# Mutating a nanobody against a Filifactor alocis protein

The target is a PF08974 domain protein from the bacterium Filifactor alocis, and the sequence used here may cover just one domain. The binder is a 117-residue nanobody (VHH).

Target sequence: MGIIANYNYLSNKDLKELKTFYSEKNEAFKETEEVNSDVKISLDLDKMWDVLHFVLTGTSGSEPIKNNPLSEAILGVTFIEEVEEFLSYTEKVRIQDIVSALRHFDIETAMETFSMKECQIANLYPDIWNDKEETDEIKEELTDYFYKLKDFYQKILEVNGNVTITIC

Starting nanobody: QVQLQESGGGLVEAGGSLRLSCLGSGLISDFLIMGWFRQAPGKEREFVASIGNRKDYTNYADSVKGRFTISRDNAKNTVYLQMSSLKPEDTAVYYCAGFSRAGRLVWGQGTQVTVSS

The predicted pose of the binder on its target:
């Protein structure tokens, strides 16, 4: 069993409820216009969240980068520290910026310089960086996950949704 | 998907006590946080109390502080809401809810609490 990152659509109603668990009063939602509640948009990055963060930003996903939409794409914007496990959310107003950042990121060029050694030096989770025979397969997986990440945020933008992220 | 089922509601006189239970069909340790909400007729659903996966975190609405106690028994797979000093304004349908590790908010179906004067 590993540490798996899950990304989910979060409606305005559910975001309001989630915030309420951790605060006594929530005045952030004056009005809520919800898209039809049968919307289900999710992404499972499995164990690749740390290395994908490293590819996108140059640093491990253990260190979120404030105001960096590439870091926010992986780790989210607002962290709920009242739980011991990782939980974050990103409000809909930020989604366009994340989509734009992902659109401008050239994963193909990034994979040309991808280094298993650099991942090992950075001590990235999971510890798979010693097996040089797997390099091409890992690069192919990372490319596939990057496009899935782009597609996820594009779909969220299209429904004007929020995002919740769990890494546990 | 884990389902939540509330029980323990009923009719009680003002000043009385009730204990609500919320039983999970799967492990409640799969929830990062669980809590109770309530909804009176014609009103929006409002927060009552919450408890984290670790027992050190609890949170209460101002209107119930000192009267209600949330607790969690992982061995019985149940979250409780002990309500005391009940008032007619506590009359509502009480809902158990949890936010899971899979990033989903799960609601129970509710249990009616009626406090007569």
């Amino acid at each position: 069993m590993g540490i798996i990152a899950n990304y989910n659509y979060l409606s305005n109603k559910d975001l309001k409820e989630l915030k309420t668990f951790y605060s006594e009063k929530n005045e952030a939602f004056k009005e809520t216009e919800e898209v039809n509640s049968d919307v289900k948009i999710s992404l499972d990055l499995d164990k690749m969240w740390d290395v994908l963060h490293f590819v996108l930003t140059g640093t491990s996903g253990s260190e979120p980068i404030k105001n960096n939409p590439l870091s926010e794409a992986i780790l989210g914007v607002t962290f709920i520290e009242e739980v011991e496990e990782f939980l974050s959310y990103t409000e809909k107003v930020r989604i366009q910026d994340i989509v734009s950042a992902l659109r401008h990121f050239d994963i193909e060029t990034a994979m040309e310089t991808f280094s298993m050694k650099e991942c090992q030096i950075a001590n990235l989770y999971p510890d798979i960086w010693n097996d040089k025979e797997e390099t091409d397969e890992i690069k192919e997986e990372l490319t596939d996950y990057f496009y899935k990440l782009k597609d996820f945020y594009q779909k969220i933008l299209e429904v004007n949704g929020n995002v919740t992220i769990t890494i546990c | 998907q884990v389902q939540l089922q509330e029980s323990g509601g009923g009719l009680v006189e003002a000043g009385g006590s009730l204990r609500l239970s919320c039983l999970g069909s799967g492990l409640i340790s799969d929830f990062l946080i669980m809590g109770w909400f309530r909804q009176a007729p014609g009103k929006e659903r409002e927060f009552v109390a919450s408890i984290g996966n670790r027992k050190d975190y609890t949170n209460y609405a101002d209107s119930v502080k000192g009267r209600f106690t949330i607790s969690r028994d992982n061995a019985k797979n149940t979250v409780y809401l002990q309500m005391s000093s009940l008032k007619p304004e506590d009359t509502a349908v009480y809902y158990c809810a949890g936010f899971s590790r899979a990033g989903r908010l799960v609601w129970g179906q509710g249990t009616q609490v009626t406090v007569s004067s």

The site on the target combines a helical stretch that includes D14, E17, L18, F21 and Y22, strands carrying N8, L87, T164, T166 and C168, and an acidic loop from E81 to E85. The nanobody meets it with all three CDR loops and part of its framework. Numbering is sequential along each chain and follows no antibody scheme.

All structures and outcomes here come from computational predictions of the interface, and none is measured. Each mutant is built from the working design, the best nanobody so far, and compared with it.

## A102G

Does A102G strengthen binding to the target?

Result: No, predicted binding stays about the same. This CDR3 residue hydrogen-bonds to target N8 through its backbone, which glycine does as well as alanine. Elsewhere, nanobody E44 gains contacts with target A28 and K30, to no evident benefit. The working design keeps alanine.

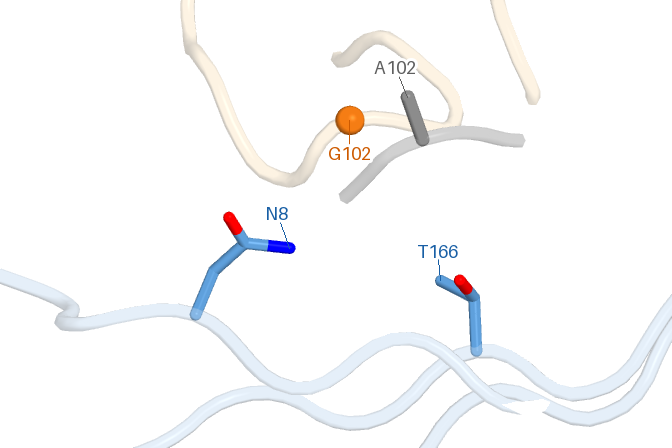
A102G beside target N8 and T166, with the old side chain in gray, the new one in orange and target residues in blue. Throughout, dashed lines are the polar contacts of just the one model drawn; the text follows the consensus of the predictions, so the two can differ.

## G103S

Does G103S raise, lower or preserve binding?

Result: It is predicted to preserve it. Glycine in CDR3 only grazes target N8, T164 and T166, whereas serine rests against N8 and hydrogen-bonds to T164. Nanobody F99 also reaches target L10, but the bond from nanobody A102 to target N8 disappears. The gains and the loss may cancel, and glycine stays.

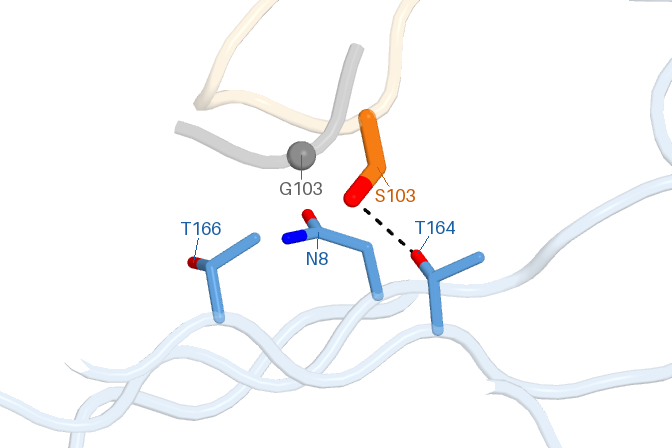
G103S with target N8, T164 and T166.

## L32Y/F99V

Is L32Y/F99V beneficial, detrimental or neutral?

Result: Detrimental, by prediction. In the working design, L32 in CDR1 lies against target E85 and L87, and F99 in CDR3 against target L18, L87 and T164. The mutant cannot be placed reliably on the target, so its contacts are unknown. Valine may leave a gap, or tyrosine may fit badly, but the pair does not separate these possibilities. Neither mutation is kept.

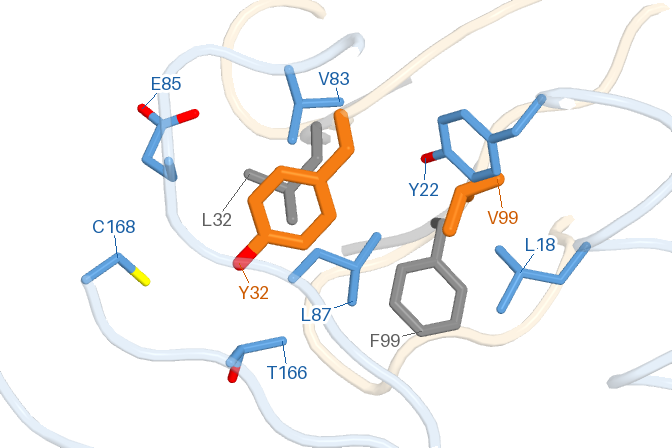
L32Y/F99V with target L18, Y22, V83, E85, L87, T166 and C168.

## S100T/A102R

How does S100T/A102R look for binding?

Result: Unremarkable, with predicted binding essentially unchanged. Threonine at 100, like serine, only brushes target T166. Arginine at 102 keeps the backbone hydrogen bond to target N8 and finds no partner for its charge. Neither CDR3 side chain appears to add anything, and the pair is set aside.

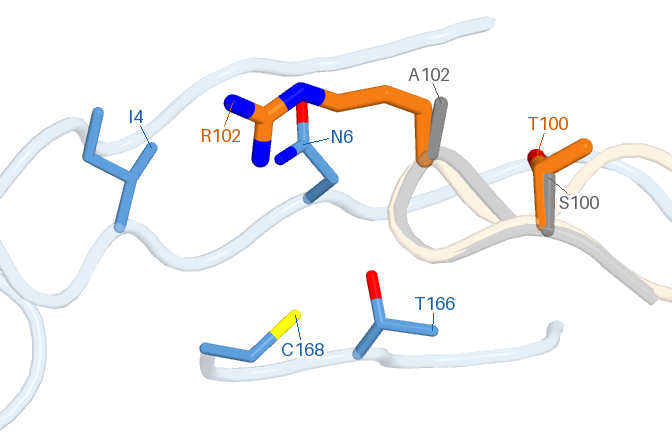
S100T/A102R with target I4, N6, T166 and C168.

## F99Y

Does F99Y make the nanobody bind more tightly?

Result: No, predicted binding gets weaker. Phenylalanine sits among target L18, L87 and T164, a largely nonpolar patch, while the tyrosine mutant yields no dependable bound structure. Tyrosine adds only a hydroxyl, which may lack room or a hydrogen-bond partner here. F99 remains.

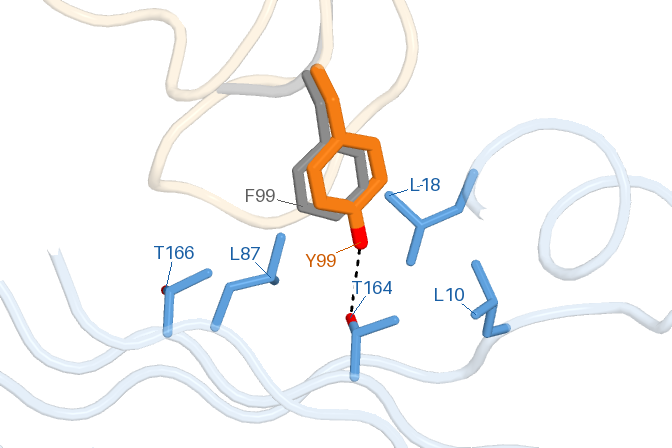
F99Y with target L10, L18, L87, T164 and T166.

## R101K/R104L

Is binding raised, lowered or preserved by R101K/R104L?

Result: Raised, according to the model. At CDR3 position 101, lysine retains arginine's backbone hydrogen bond to target T166 and its contact with C168, but loses the salt bridge to E85. At 104, arginine holds a positive charge near target K40, whereas leucine is uncharged and leans on target N8. Relief of that repulsion is a plausible explanation, though neither mutation is tested alone. Both enter the working design.

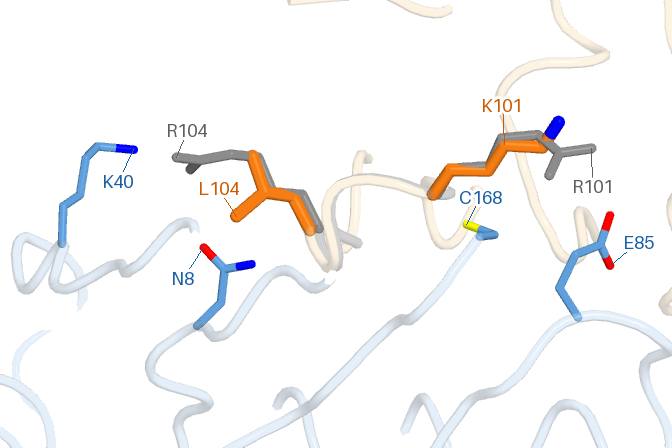
R101K/R104L with target N8, K40, E85 and C168.

## S50M

Which label fits S50M: beneficial, detrimental or neutral?

Result: Detrimental to predicted binding. Serine in CDR2 both touches target F21 and hydrogen-bonds to its backbone. Methionine keeps the contact but has no hydroxyl to make the bond. Nanobody L32 and I33 now reach target V83, and nanobody N53 bonds to the backbone of target E84, yet these gains apparently fail to compensate. Serine stays.

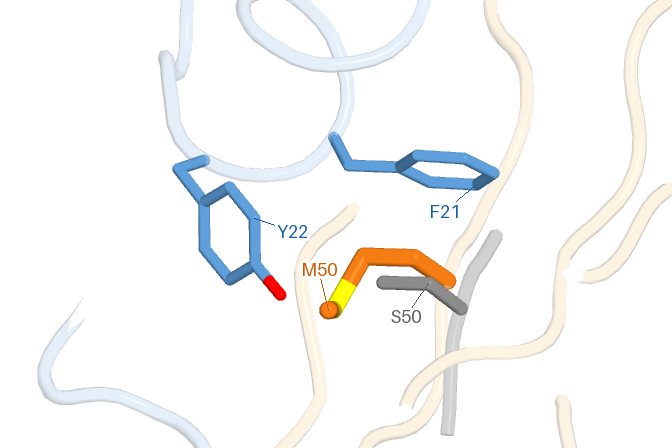
S50M with target F21 and Y22.

## L32F

What is the outlook for binding with L32F?

Result: Promising, as predicted binding improves. Leucine contacts target E85 and L87, and phenylalanine extends that reach to V83, T166 and C168. The broad ring seems to fill the space between the target's loop and strands more completely. Nanobody R54 also settles against target E82 and V83, and nanobody K101 forms a salt bridge with target E85. F32 joins the working design.

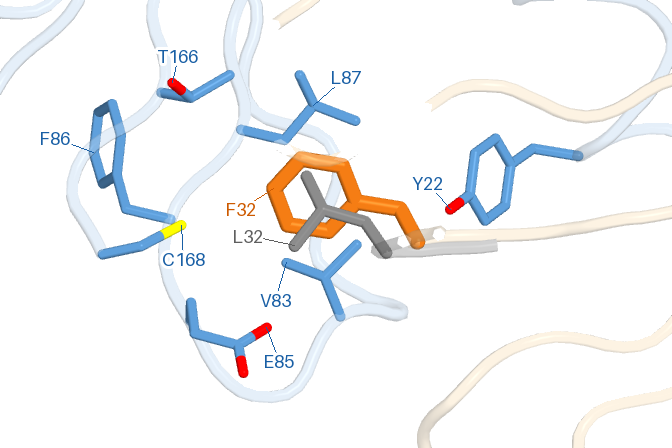
L32F with target Y22, V83, E85, F86, L87, T166 and C168.

## G52L

Does G52L strengthen the nanobody's hold on the target?

Result: No, the hold is predicted to weaken. This CDR2 glycine has no consistent target contact, and leucine adds one with target E82. Nanobody N53 and N59 gain hydrogen bonds, but nanobody I33 and Y57 both lose touch with target Y22, and Y57's bond to its backbone breaks. The added bulk probably shifts its neighbors at a net cost. Glycine is retained.

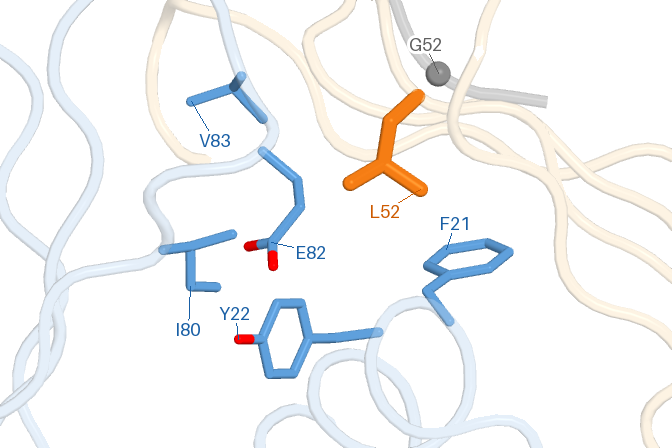
G52L with target F21, Y22, I80, E82 and V83.

## G103T

Will G103T raise, lower or preserve binding?

Result: It lowers predicted binding sharply. Threonine presses on target N8 and T164, which glycine only skims, without making the hydrogen bond seen with serine. Nanobody F99 trades target L87 for L10, and nanobody Y57 loses target Y22, although nanobody N53 gains a bond to the backbone of target E84. Since serine is tolerated in an earlier working design, threonine's branch may be what crowds this spot. G103 stays.

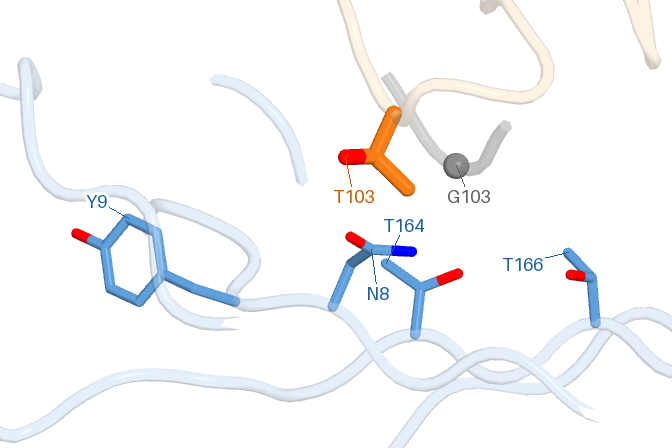
G103T with target N8, Y9, T164 and T166.

## A102L

Would you call A102L beneficial, detrimental or neutral?

Result: Detrimental in the prediction. Leucine preserves the backbone hydrogen bond to target N8, and nanobody G103 gains one to target T164. These contacts do not explain the decline. Size alone is also an unlikely reason, since arginine is tolerated here alongside S100T. Alanine remains.

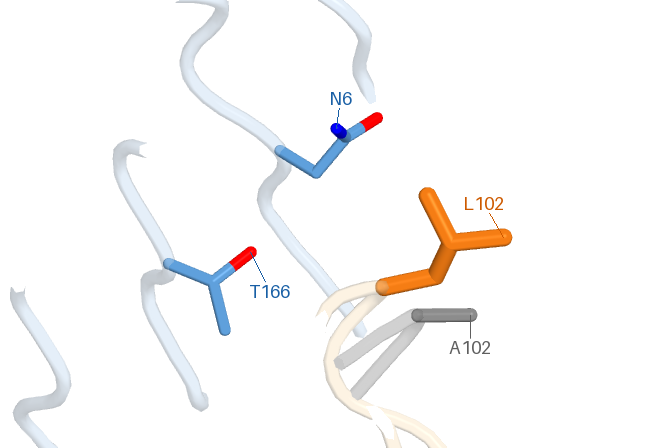
A102L with target N6 and T166.

## L105R

How does binding fare with L105R?

Result: Very poorly, with a steep predicted decline. This CDR3 leucine lies along the target helix, against D14, E17 and F21. Arginine might seem a natural partner for the two acids, but the mutant has no trustworthy binding pose. The position may need nonpolar contact with the helix more than an opposite charge. The mutation is dropped.

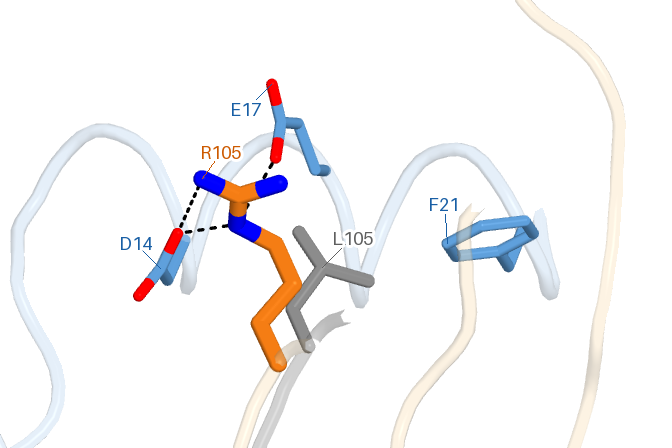
L105R with target D14, E17 and F21.

## F32M

Does F32M improve binding?

Result: No, predicted binding gets much weaker. Methionine still reaches target E85, L87 and T166 but gives up the ring's contacts with V83 and C168. Nanobody R54 loses its contacts with target E82 and V83, and nanobody Y57 loses its bond to the backbone of target Y22. Like leucine, this nonaromatic side chain seems unable to cover the surface that phenylalanine does. F32 stays.

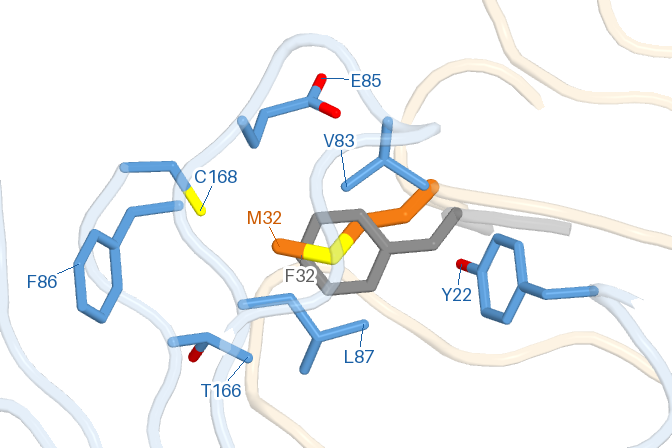
F32M with target Y22, V83, E85, F86, L87, T166 and C168.

## L105N

Is L105N expected to raise, lower or preserve binding?

Result: It is expected to lower it greatly. Asparagine hydrogen-bonds to target D14 and E17 and to the backbone of D14, but gives up leucine's close fit against target E17 and F21. Polar groups must shed water to pair up, so the new bonds probably repay little of the lost nonpolar contact. The working design is unchanged.

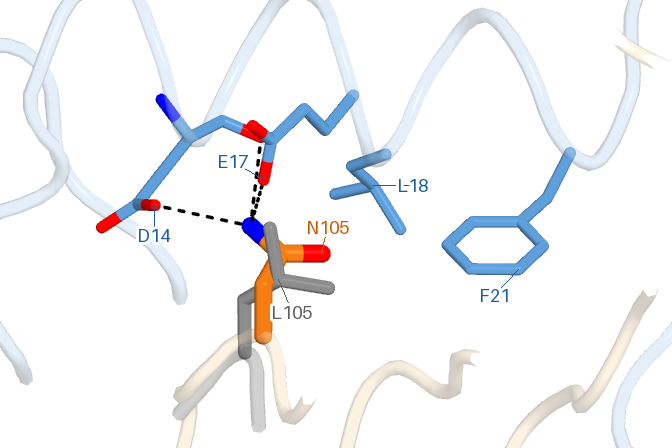
L105N with target D14, E17, L18 and F21.

## G98K

Does G98K count as beneficial, detrimental or neutral?

Result: Strongly detrimental, as modelled. Glycine at the start of CDR3 makes only glancing contact with target F21, and with lysine no reliable complex emerges. A long, charged side chain may have no room beside that ring, though there are no new contacts to confirm this. Glycine is kept.

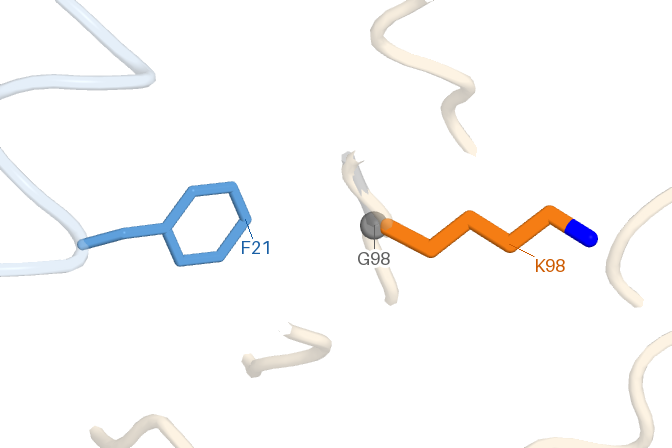
G98K with target F21.

## L105F

How does L105F look for binding?

Result: Promising, with better predicted binding. Phenylalanine keeps leucine's contacts with target D14, E17 and F21 and also reaches L18. Together with the arginine and asparagine mutants, this suggests that the position rewards a large nonpolar surface despite the acids around it. F105 enters the working design.

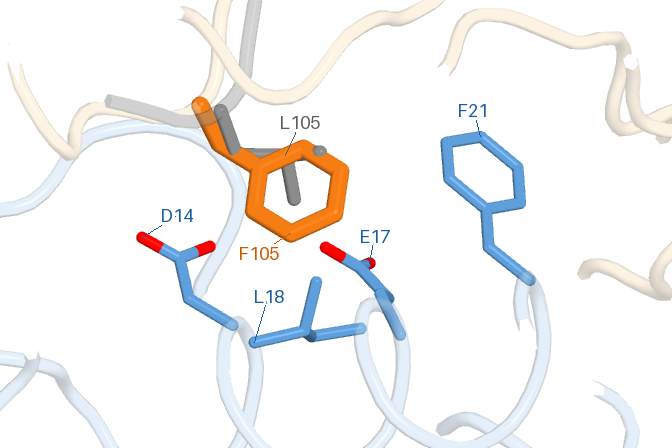
L105F with target D14, E17, L18 and F21.

## The resulting nanobody

The best design overall carries L32F/R101K/R104L/L105F. It is predicted to bind far better than the starting nanobody, and its interface is modelled with confidence.

Final sequence: QVQLQESGGGLVEAGGSLRLSCLGSGLISDFFIMGWFRQAPGKEREFVASIGNRKDYTNYADSVKGRFTISRDNAKNTVYLQMSSLKPEDTAVYYCAGFSKAGLFVWGQGTQVTVSS

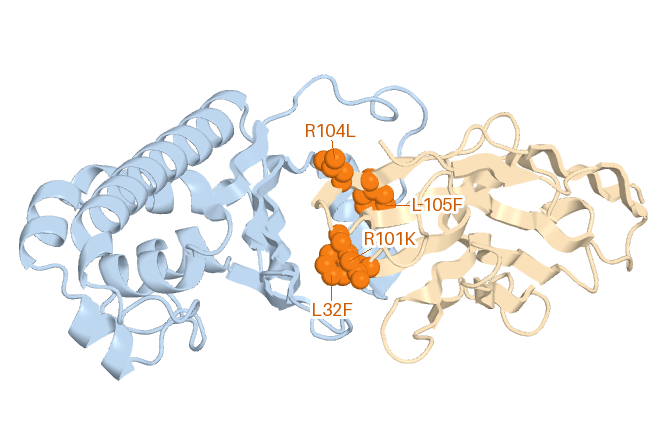
The whole final complex, with the target in pale blue, the nanobody in pale orange and the side chains that differ from the start as orange spheres.

## What this target wants from a binder

The predictions favor phenylalanine at nanobody positions 32, 99 and 105. F32 spans target V83, E85, L87, T166 and C168, F99 sits among target L18, L87 and T164, and F105 lies along the helix from target D14 to F21. Nanobody I33, F37, F47 and W107 add further cover on that helical stretch.

Polar contacts complete the modelled interface. Nanobody S50 and Y57 hydrogen-bond to the target backbone at F21 and Y22, and a small hydroxyl side chain is preferred to methionine at 50. Nanobody K101 pairs with target E85, while the backbones of 101 and 102 bond to target T166 and N8. An uncharged residue at 104 avoids facing target K40 with a like charge, although its benefit is seen only together with R101K.

The predictions argue against leucine or methionine at 32, tyrosine at 99, and arginine or asparagine at 105. They favor keeping glycine at 52 and 98, nothing larger than serine at 103, and alanine over leucine at 102. On this acidic surface, the modelled gains owe more, it seems, to well-fitted nonpolar side chains than to extra charges or hydrogen bonds.